# An antibody Fv against a Moorellaceae Spo0A homolog

A glutamate set among the leucines of a helix is the most distinctive residue of this site, placing a negative charge beside exposed hydrophobic surface. It belongs to the Stage 0 sporulation protein A homolog from Moorellaceae, possibly represented here by a single domain. All structures and outcomes below were predicted by computation, and none was measured.

Target sequence: MAMRVLIIEDNDLNLELLLAILEQLDLQMELLTATDGRQGWEIFQKEGPDLVFLDMQLPVVDGFILAGRMKQARPQTVIVGITAYAMTGDRERVLASGCDHYLAKPVTPAAVRNCSPRFLGSHKRAIQRPAALINA

Starting Fv: VH: EVQLVESGGGLVQPGGSLRLSCAASGFELSVREIHWVRQAPGKGLEWVAYIHAVLEKTDYADSVKGRFTISADTSKNTAYLQMNSLRAEDTAVYYCARRQSLRRRLGRNGLEYWGQGTLVTVSS VL: DIQMTQSPSSLSASVGDRVTITCRASQDISDYLAWYQQKPGKAPKLLIYSADSLESGVPSRFSGSGSGTDFTLTISSLQPEDFATYYCQQSLSSPWTFGQGTKVEIK

Predicted starting complex, target first:
Amino acid sequence: MAMRVLIIEDNDLNLELLLAILEQLDLQMELLTATDGRQGWEIFQKEGPDLVFLDMQLPVVDGFILAGRMKQARPQTVIVGITAYAMTGDRERVLASGCDHYLAKPVTPAAVRNCSPRFLGSHKRAIQRPAALINA
Amino acid sequence: EVQLVESGGGLVQPGGSLRLSCAASGFELSVREIHWVRQAPGKGLEWVAYIHAVLEKTDYADSVKGRFTISADTSKNTAYLQMNSLRAEDTAVYYCARRQSLRRRLGRNGLEYWGQGTLVTVSS
Amino acid sequence: DIQMTQSPSSLSASVGDRVTITCRASQDISDYLAWYQQKPGKAPKLLIYSADSLESGVPSRFSGSGSGTDFTLTISSLQPEDFATYYCQQSLSSPWTFGQGTKVEIK
């Protein structure tokens, strides 16, 4: 059973980078993407993802408000908040909004791997991609 | 508009070297996979190599490992294929191509934009 | 390496015919398969990705099917502009590999 992952990110370069990093994890994932908070909320309600990567600075709907809505609607969904602001108060604000984890931009392979045992451990038995898919 | 333009092909003797360029426009090359695929005259397609510049990931077909090096210059939005120790069997049209966005399907994507190709002829 | 074998190597058909091209992988590749069309003197054009997903701008007469080791490209009603060589390609593992090609000729 593939883990369903929603990525809510309005910047194309950030989205492409995150997708490439996620592919390196060699896990079977069903990816859903949204480019603003309205679209993100609609997909979240329809699909009920297991994991959300949420850009906290989104157009249309504030990412901090969206995190709260998502957590209230589906408490079991893991929300990873992604922010360009890495000041001390920013981490606390992101977590207080309902996010389970925090990543600073630019997102790196190391940061995602360091975070991944926490959320991937819950979904460790997700179907992996065939072994021959591994790219170094 | 997304475009890829190959250049640098030509006639070279066995053992020689050439550097091919793949100039990209309409997108940021460094966050996308760029692939080289070649086609010998009258023959089928053969995958050669790929690069993801930001992630510093590359791989090569066995037939070219140790002789070809793929690289990118992000400031010029251009990928390169350095071809050394060329052999007659390397004679082909060389295409560069961009992999589809992973947002379509993770790991199941094809090569959506191709350049026009550049001919490399290795002949004594 | 995963080897991709296409059948037939060539075929002749009339406009309006249903054309079927098969591709077999040497091992299970799930749905990590793409189909390309190449006309003489041109770069390949992506038709199908993920075994059955139609690329934008590709006519609906093209379809793909299969999973695992056996895959099919179908042209439901062959048109004059479909005269070309078709290639399958696995994207499961590096090195990516192509089938040897199927040349479709109009009778």
């Amino acid at each position: 059973m593939a883990m369903r992952v929603l990525i809510i990110e309005d910047n194309d370069l950030n989205l492409e980078l995150l997708l490439a990093i996620l592919e390196q994890l060699d896990l079977q994932m069903e990816l859903l993407t949204a480019t603003d908070g309205r679209q993100g909320w609609e997909i979240f309600q329809k699909e009920g993802p297991d994991l959300v990567f949420l850009d906290m600075q989104l157009p249309v709907v504030d990412g901090f408000i969206l995190a709260g809505r998502m957590k209230q609607a589906r408490p079991q969904t893991v929300i990873v908040g992604i922010t360009a602001y890495a000041m001390t108060g920013d981490r606390e604000r992101v977590l207080a909004s309902g996010c389970d984890h925090y990543l600073a931009k630019p997102v790196t392979p190391a940061a995602v791997r360091n975070c991944s045992p926490r959320f991937l451990g819950s979904h460790k038995r997700a179907i992996q991609r065939p072994a021959a898919l591994i790219n170094a | 508009e997304v475009q890829l333009v190959e250049s640098g092909g030509g006639l070279v003797q066995p053992g020689g070297s050439l550097r091919l360029s793949c100039a990209a426009s309409g997108f940021e090359l460094s966050v996308r996979e760029i692939h080289w695929v070649r086609q010998a005259p009258g023959k089928g397609l053969e995958w050669v190599a790929y690069i993801h510049a930001v992630l510093e990931k590359t791989d090569y077909a066995d037939s070219v490992k140790g002789r070809f090096t793929i690289s990118a210059d992000t400031s010029k939005n251009t990928a390169y294929l350095q071809m050394n120790s060329l052999r007659a069997e390397d004679t082909a049209v060389y295409y560069c191509a961009r992999r589809q966005s992973l947002r379509r399907r993770l790991g199941r994507n094809g090569l959506e934009y191709w350049g026009q190709g550049t001919l490399v002829t290795v002949s004594s | 390496d995963i080897q991709m074998t296409q059948s037939p190597s060539s075929l002749s058909a009339s406009v309006g015919d249903r054309v079927t091209i098969t591709c077999r992988a040497s091992q299970d590749i799930s749905d990590y398969l793409a189909w390309y069309q190449q006309k003489p003197g041109k770069a390949p054009k992506l038709l199908i990705y993920s075994a059955d997903s139609l690329e934008s701008g590709v006519p609906s007469r093209f379809s793909g099917s299969g999973s695992g080791t056996d895959f099919t490209l179908t042209i439901s009603s062959l048109q004059p502009e479909d005269f070309a060589t078709y290639y399958c390609q696995q994207s499961l593992s590096s090195p990516w590999t192509f089938g040897q090609g199927t040349k479709v000729e109009i009778k």

The prefixes H: and L: mark the binder's heavy and light chains, and unprefixed residues belong to the target. Numbering runs sequentially along each chain, without an antibody scheme. Each mutant was built on and compared with the current lead, initially the starting Fv.

## Mutant 1

With arginine in place of H:Ser101 and histidine in place of H:Gly107, predicted binding was weaker. In CDR-H3, the arginine traded serine's hydrogen bond to Glu16 for salt bridges with Glu16 and Glu23, while the histidine hydrogen-bonded to Arg129 and the Glu23 backbone. However, the pose shifted and H:Arg32 lost its salt bridge with Glu16, so the new arginine may have displaced an existing partner.

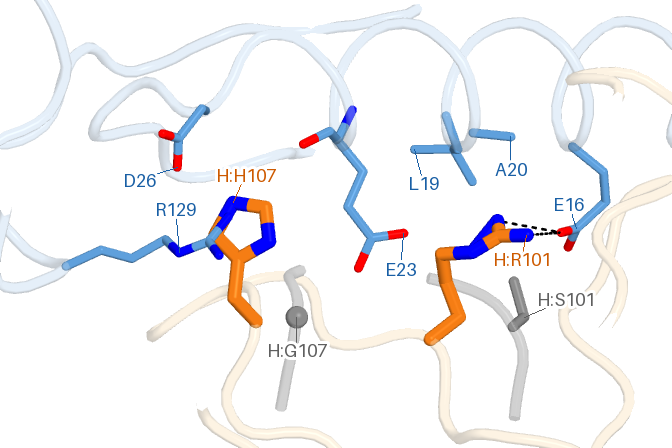
Arginine at H:101 and histidine at H:107 near Glu16, Glu23 and Arg129, with old side chains gray, new ones orange and target residues blue. The close-ups each come from a single predicted structure, whose polar contacts are dashed; the text follows the consensus of the predictions, so the two can differ.

## Mutant 2

Aspartate in place of H:Val31 and leucine in place of H:Arg32 made predicted affinity fall sharply. Both original CDR-H1 residues had rested against Glu16, the arginine forming a salt bridge. No reliable pose emerged, but removing a positive charge and adding a negative one beside a glutamate was probably unfavorable.

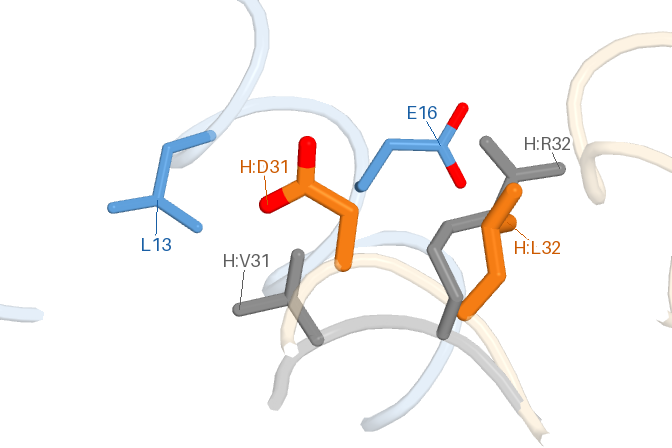
Aspartate at H:31 and leucine at H:32, with Leu13 and Glu16.

## Mutant 3

This mutant carried asparagine in place of both H:Arg32 and H:Ser101, and glutamine in place of H:Leu55. Predicted binding was far weaker, and the complex could not be modelled with confidence. The replacements altered partners of Glu16 and put a polar amide where CDR-H2 had covered nonpolar Leu17, Ala20 and Pro109. Any of them could have contributed.

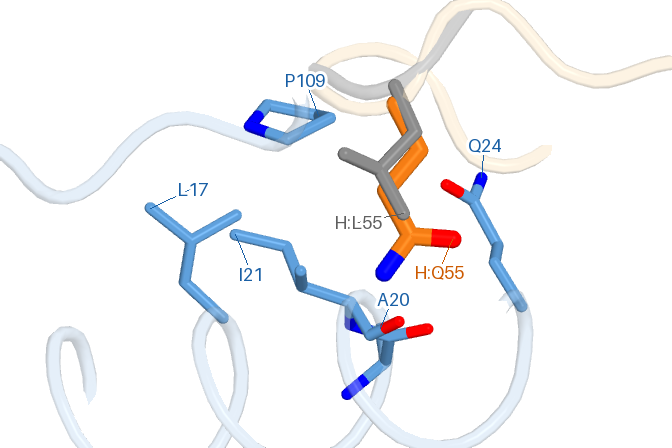
Glutamine at H:55, overlaid on the lead's pose near Leu17, Ala20 and Pro109.

## Mutant 4

Histidine in place of H:Leu55, with arginine in place of H:Lys57, greatly decreased predicted affinity. The lysine had only grazed Gln24, and arginine kept its charge. Suspicion therefore fell on the polar ring facing the hydrophobic Leu17 patch, though no dependable pose supported this.

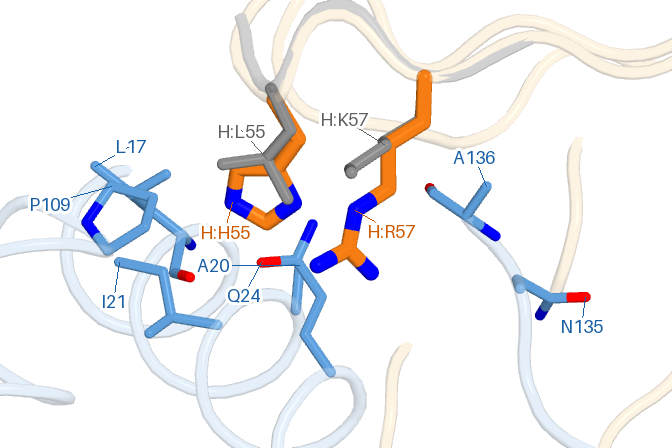
Histidine at H:55 and arginine at H:57, overlaid on the lead's pose near Leu17, Gln24 and Pro109.

## Mutant 5

Leucine in place of H:Tyr50, lysine in place of H:Arg99 and histidine in place of H:Ser101 gave much weaker predicted binding. The tyrosine had no steady contact, whereas the arginine had paired with Glu23 and the serine with Glu16. The new pose was uncertain; lysine's different geometry or histidine's bulk may have disturbed those pairings.

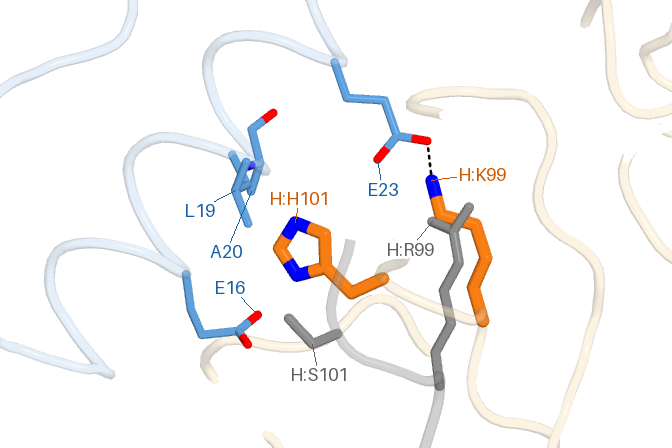
Lysine at H:99 and histidine at H:101, with Glu16 and Glu23.

## Mutant 6

With asparagine in place of H:Leu102 and arginine in place of H:Leu106, predicted affinity fell steeply. The asparagine still touched Glu23 but gave up leucine's packing against Leu19 and Ala20. The arginine lost Glu23 and Leu31 and found no steady partner. As the pose moved, H:Leu55 also left Leu17 and Pro109, suggesting that the nonpolar CDR-H3 side chains had helped seat the whole binder.

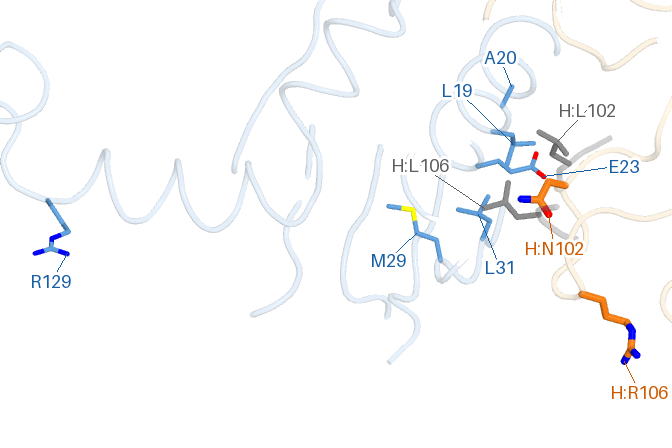
Asparagine at H:102 and arginine at H:106, with Leu19, Ala20, Glu23 and Leu31.

## Mutant 7

Histidine in place of H:Ser101 and tyrosine in place of L:Ser93 decreased predicted affinity substantially. The light-chain serine had made no lasting contact, and the mutant's placement was unresolved. Sharing the histidine with mutant 5 hinted that a ring fitted poorly beside Glu16, although neither mutant isolated it.

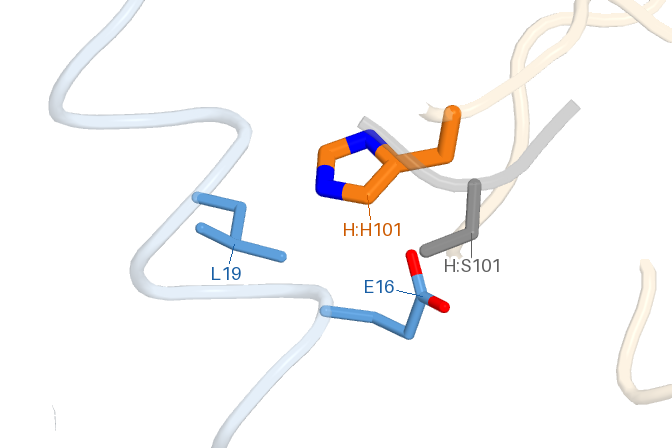
Histidine at H:101, with Glu16 and Leu19.

## Mutant 8

Arginine went in place of H:Leu55, serine in place of H:Arg99 and aspartate in place of H:Gly107. Predicted binding became far weaker, with no trustworthy pose. Glu23 lost its salt-bridge partner, and an acid arrived where the glycine backbone had hydrogen-bonded to it. A charge facing the Leu17 patch plausibly added to the cost.

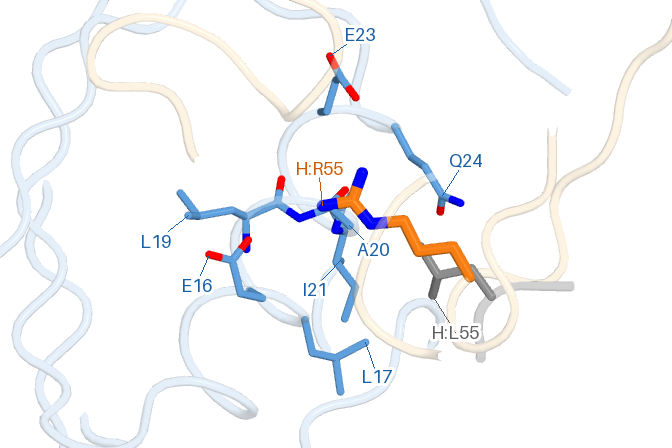
Arginine at H:55, overlaid on the lead's pose near Leu17, Ala20 and Ile21.

## Mutant 9

Arginine in place of H:Leu55, alanine in place of H:Arg103 and isoleucine in place of L:Ser93 brought a large fall in predicted affinity. H:Arg103 had formed salt bridges with Asp12 and Glu16 and lain against Leu15, a reach that alanine lacked. A hydrophobic contact at H:55 was again exchanged for a charge, and with the pose unsettled the effects could not be separated.

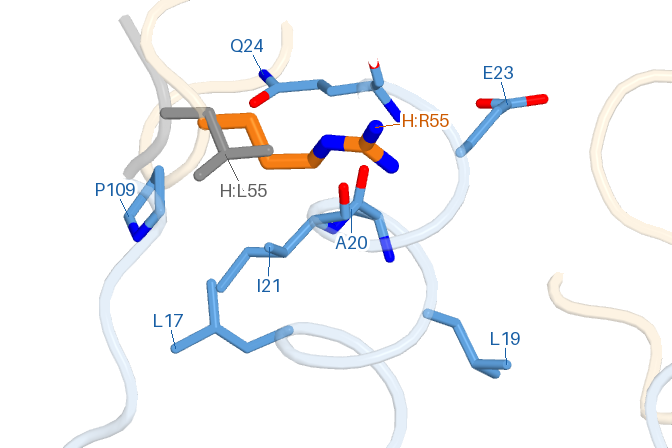
Arginine at H:55, overlaid on the lead's pose near Leu17, Ile21 and Pro109.

## Mutant 10

With leucine in place of H:Tyr50 and isoleucine in place of H:Leu55, predicted affinity was essentially unchanged, and the starting Fv remained the current lead. H:50 still had no steady contact. The isoleucine kept Ala20 and Pro109 and exchanged Leu17 for Ile21 and Gln24, suggesting that the patch accepted another aliphatic shape. In the shifted pose, H:Lys57 gained a salt bridge with Glu23 while H:Arg103 lost its bridge with Glu16.

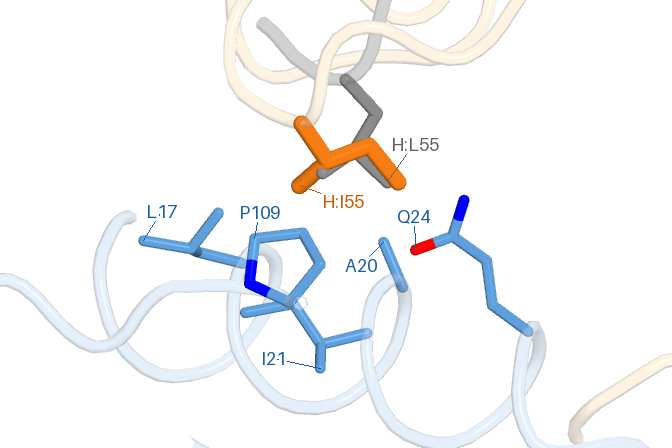
Isoleucine at H:55, with Leu17, Ala20, Ile21, Gln24 and Pro109.

## Mutant 11

Isoleucine in place of H:Arg103, arginine in place of L:Ser91 and phenylalanine in place of L:Leu92 increased predicted affinity, making this the current lead. The isoleucine gave up arginine's salt bridges but nestled against Asp12, Leu15 and Leu19. In CDR-L3, previously almost out of contact, the new arginine brushed Arg129, and the phenylalanine lay against Ile127 and Arg129, with a backbone hydrogen bond to the latter.

The pose adjusted, giving H:Leu102 a backbone hydrogen bond to Glu16 and bringing H:Leu106 onto Leu19. Better hydrophobic coverage may have outweighed the lost charge pairs, but no single replacement could be credited.

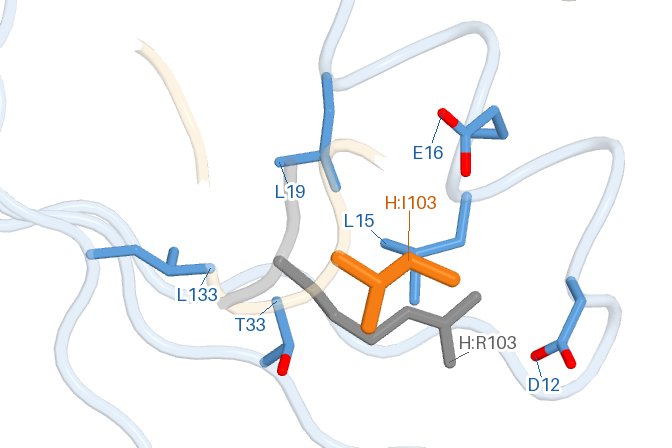
Isoleucine at H:103, with Asp12, Leu15, Glu16 and Leu19.

## Mutant 12

Lysine in place of H:His52 and phenylalanine in place of H:Leu102 left predicted binding much weaker than the new lead's. The histidine had lightly touched Leu17 and Ala20, and the leucine had sat on Leu19 and Ala20. No convincing pose was found; a charge near nonpolar surface or an oversized ring against the helix could have been responsible.

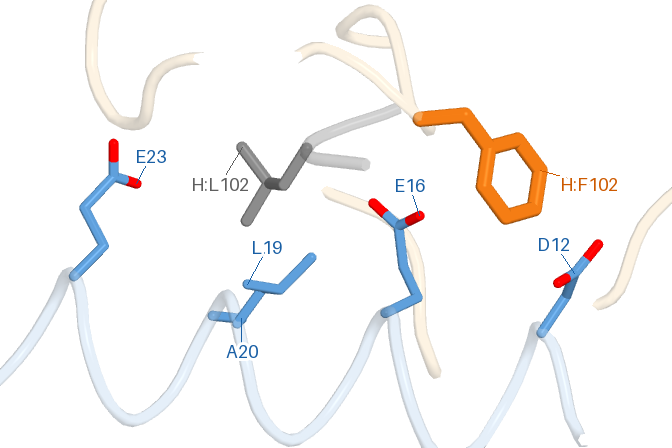
Phenylalanine at H:102, overlaid on the lead's pose near Glu16, Leu19 and Ala20.

## Mutant 13

With threonine in place of both H:Leu55 and H:Arg104, and glycine in place of L:Ser93, predicted affinity decreased sharply. The arginine had touched Leu133 and the serine had skimmed Arg129. The new contacts could not be determined, but threonine was probably too short and polar to cover Leu17, Ala20, Ile21 and Pro109 as leucine had.

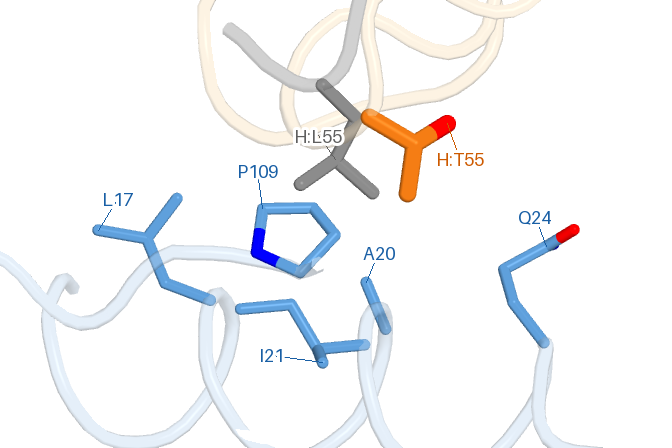
Threonine at H:55, with Leu17, Ala20, Ile21 and Pro109.

## Mutant 14

Isoleucine in place of H:Ser101 and tryptophan in place of L:Tyr32 made predicted binding far weaker. Isoleucine lacked the hydroxyl that had suited Glu16, and tryptophan enlarged a CDR-L1 ring already resting on Arg129. The pose was too uncertain to show which mattered.

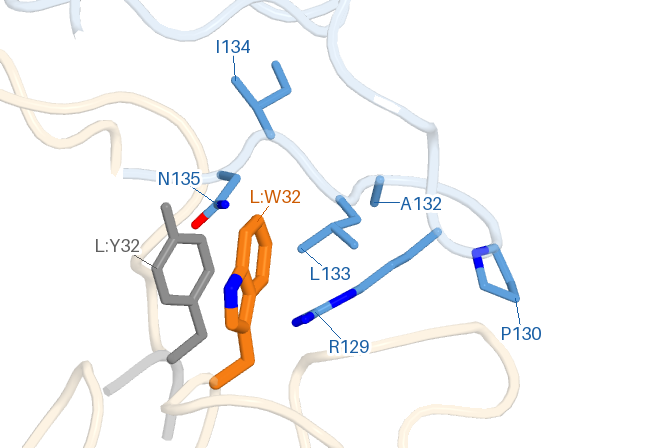
Tryptophan at L:32, with Arg129, Pro130 and Leu133.

## Mutant 15

With tryptophan in place of H:Leu106 and tyrosine in place of L:Phe92, predicted affinity rose, and both replacements entered the current lead. The tryptophan kept leucine's contacts with Leu19, Glu23 and Leu31 and extended to Leu22 and Ala131. The pose shifted, H:Ile103 reached Glu16, and the tyrosine held none of phenylalanine's contacts. The broad indole covering more nonpolar surface was thus the likelier cause, though it was not tested alone.

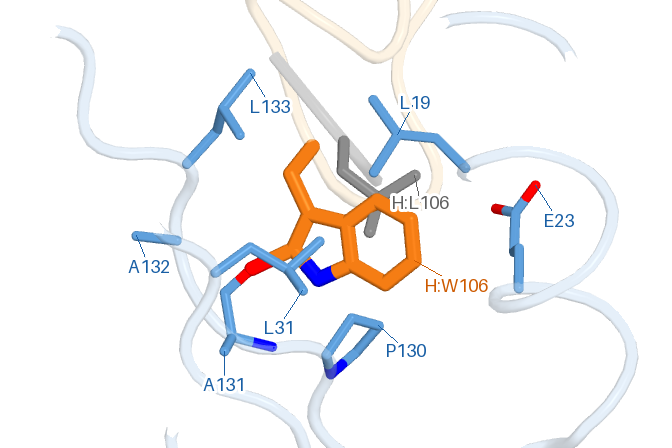
Tryptophan at H:106, with Leu19, Glu23, Leu31 and Ala131.

## Mutant 16

Aspartate in place of H:Ser101, valine in place of H:Leu102 and alanine in place of H:Gly107 caused predicted affinity to fall heavily. Without a credible pose, the reasons remained tentative. Aspartate may have repelled Glu16, valine may have fallen short of Leu19 and Ala20, and alanine may have constrained the loop near Glu23.

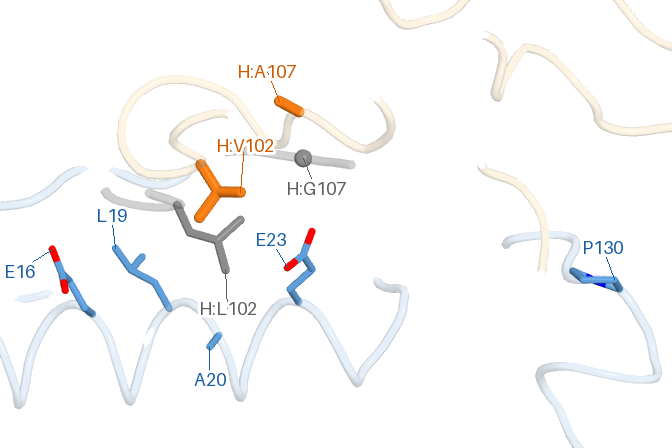
Valine at H:102 and alanine at H:107, with Leu19, Ala20 and Glu23.

## The final design and what the target wants

Mutant 15 was the best design, with a confidently modelled interface and far stronger predicted binding than the starting Fv. It carried H:Ile103, H:Trp106, L:Arg91 and L:Tyr92.

Final Fv: VH: EVQLVESGGGLVQPGGSLRLSCAASGFELSVREIHWVRQAPGKGLEWVAYIHAVLEKTDYADSVKGRFTISADTSKNTAYLQMNSLRAEDTAVYYCARRQSLIRRWGRNGLEYWGQGTLVTVSS VL: DIQMTQSPSSLSASVGDRVTITCRASQDISDYLAWYQQKPGKAPKLLIYSADSLESGVPSRFSGSGSGTDFTLTISSLQPEDFATYYCQQRYSSPWTFGQGTKVEIK

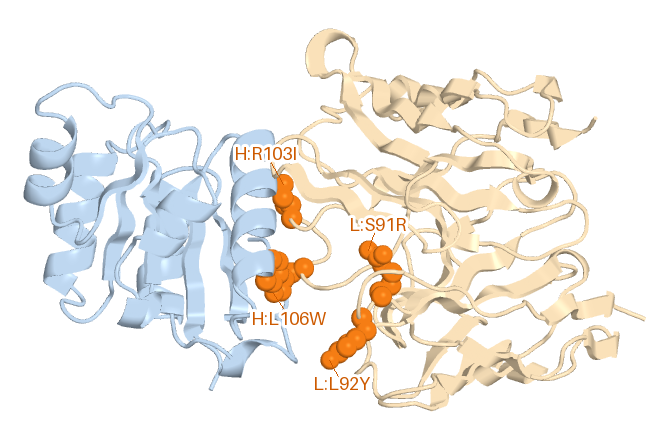
The final complex, with the target pale blue, the binder pale orange and side chains that differ from the start as orange spheres.

The predictions favored a heavy-chain interface built on nonpolar side chains: leucine or isoleucine at H:55 over Ala20, Ile21 and Pro109, leucine at H:102 on Leu19 and Ala20, isoleucine at H:103 by Leu15, and tryptophan at H:106 spanning Leu19, Leu22 and Leu31. Around these, the best model paired H:Arg32 and the small hydroxyl of H:Ser101 with Glu16, H:Arg99 with Glu23, and H:Arg108 with Asp26.

Because replacements always came in groups, the cautions are inferences. The predictions disfavored polar or charged residues at H:55, acids near Glu16 or Glu23, and replacing H:Arg32, H:Arg99, H:Ser101, H:Leu102 or H:Gly107. They also gave no reason to add salt bridges at the expense of existing pairs or hydrophobic coverage.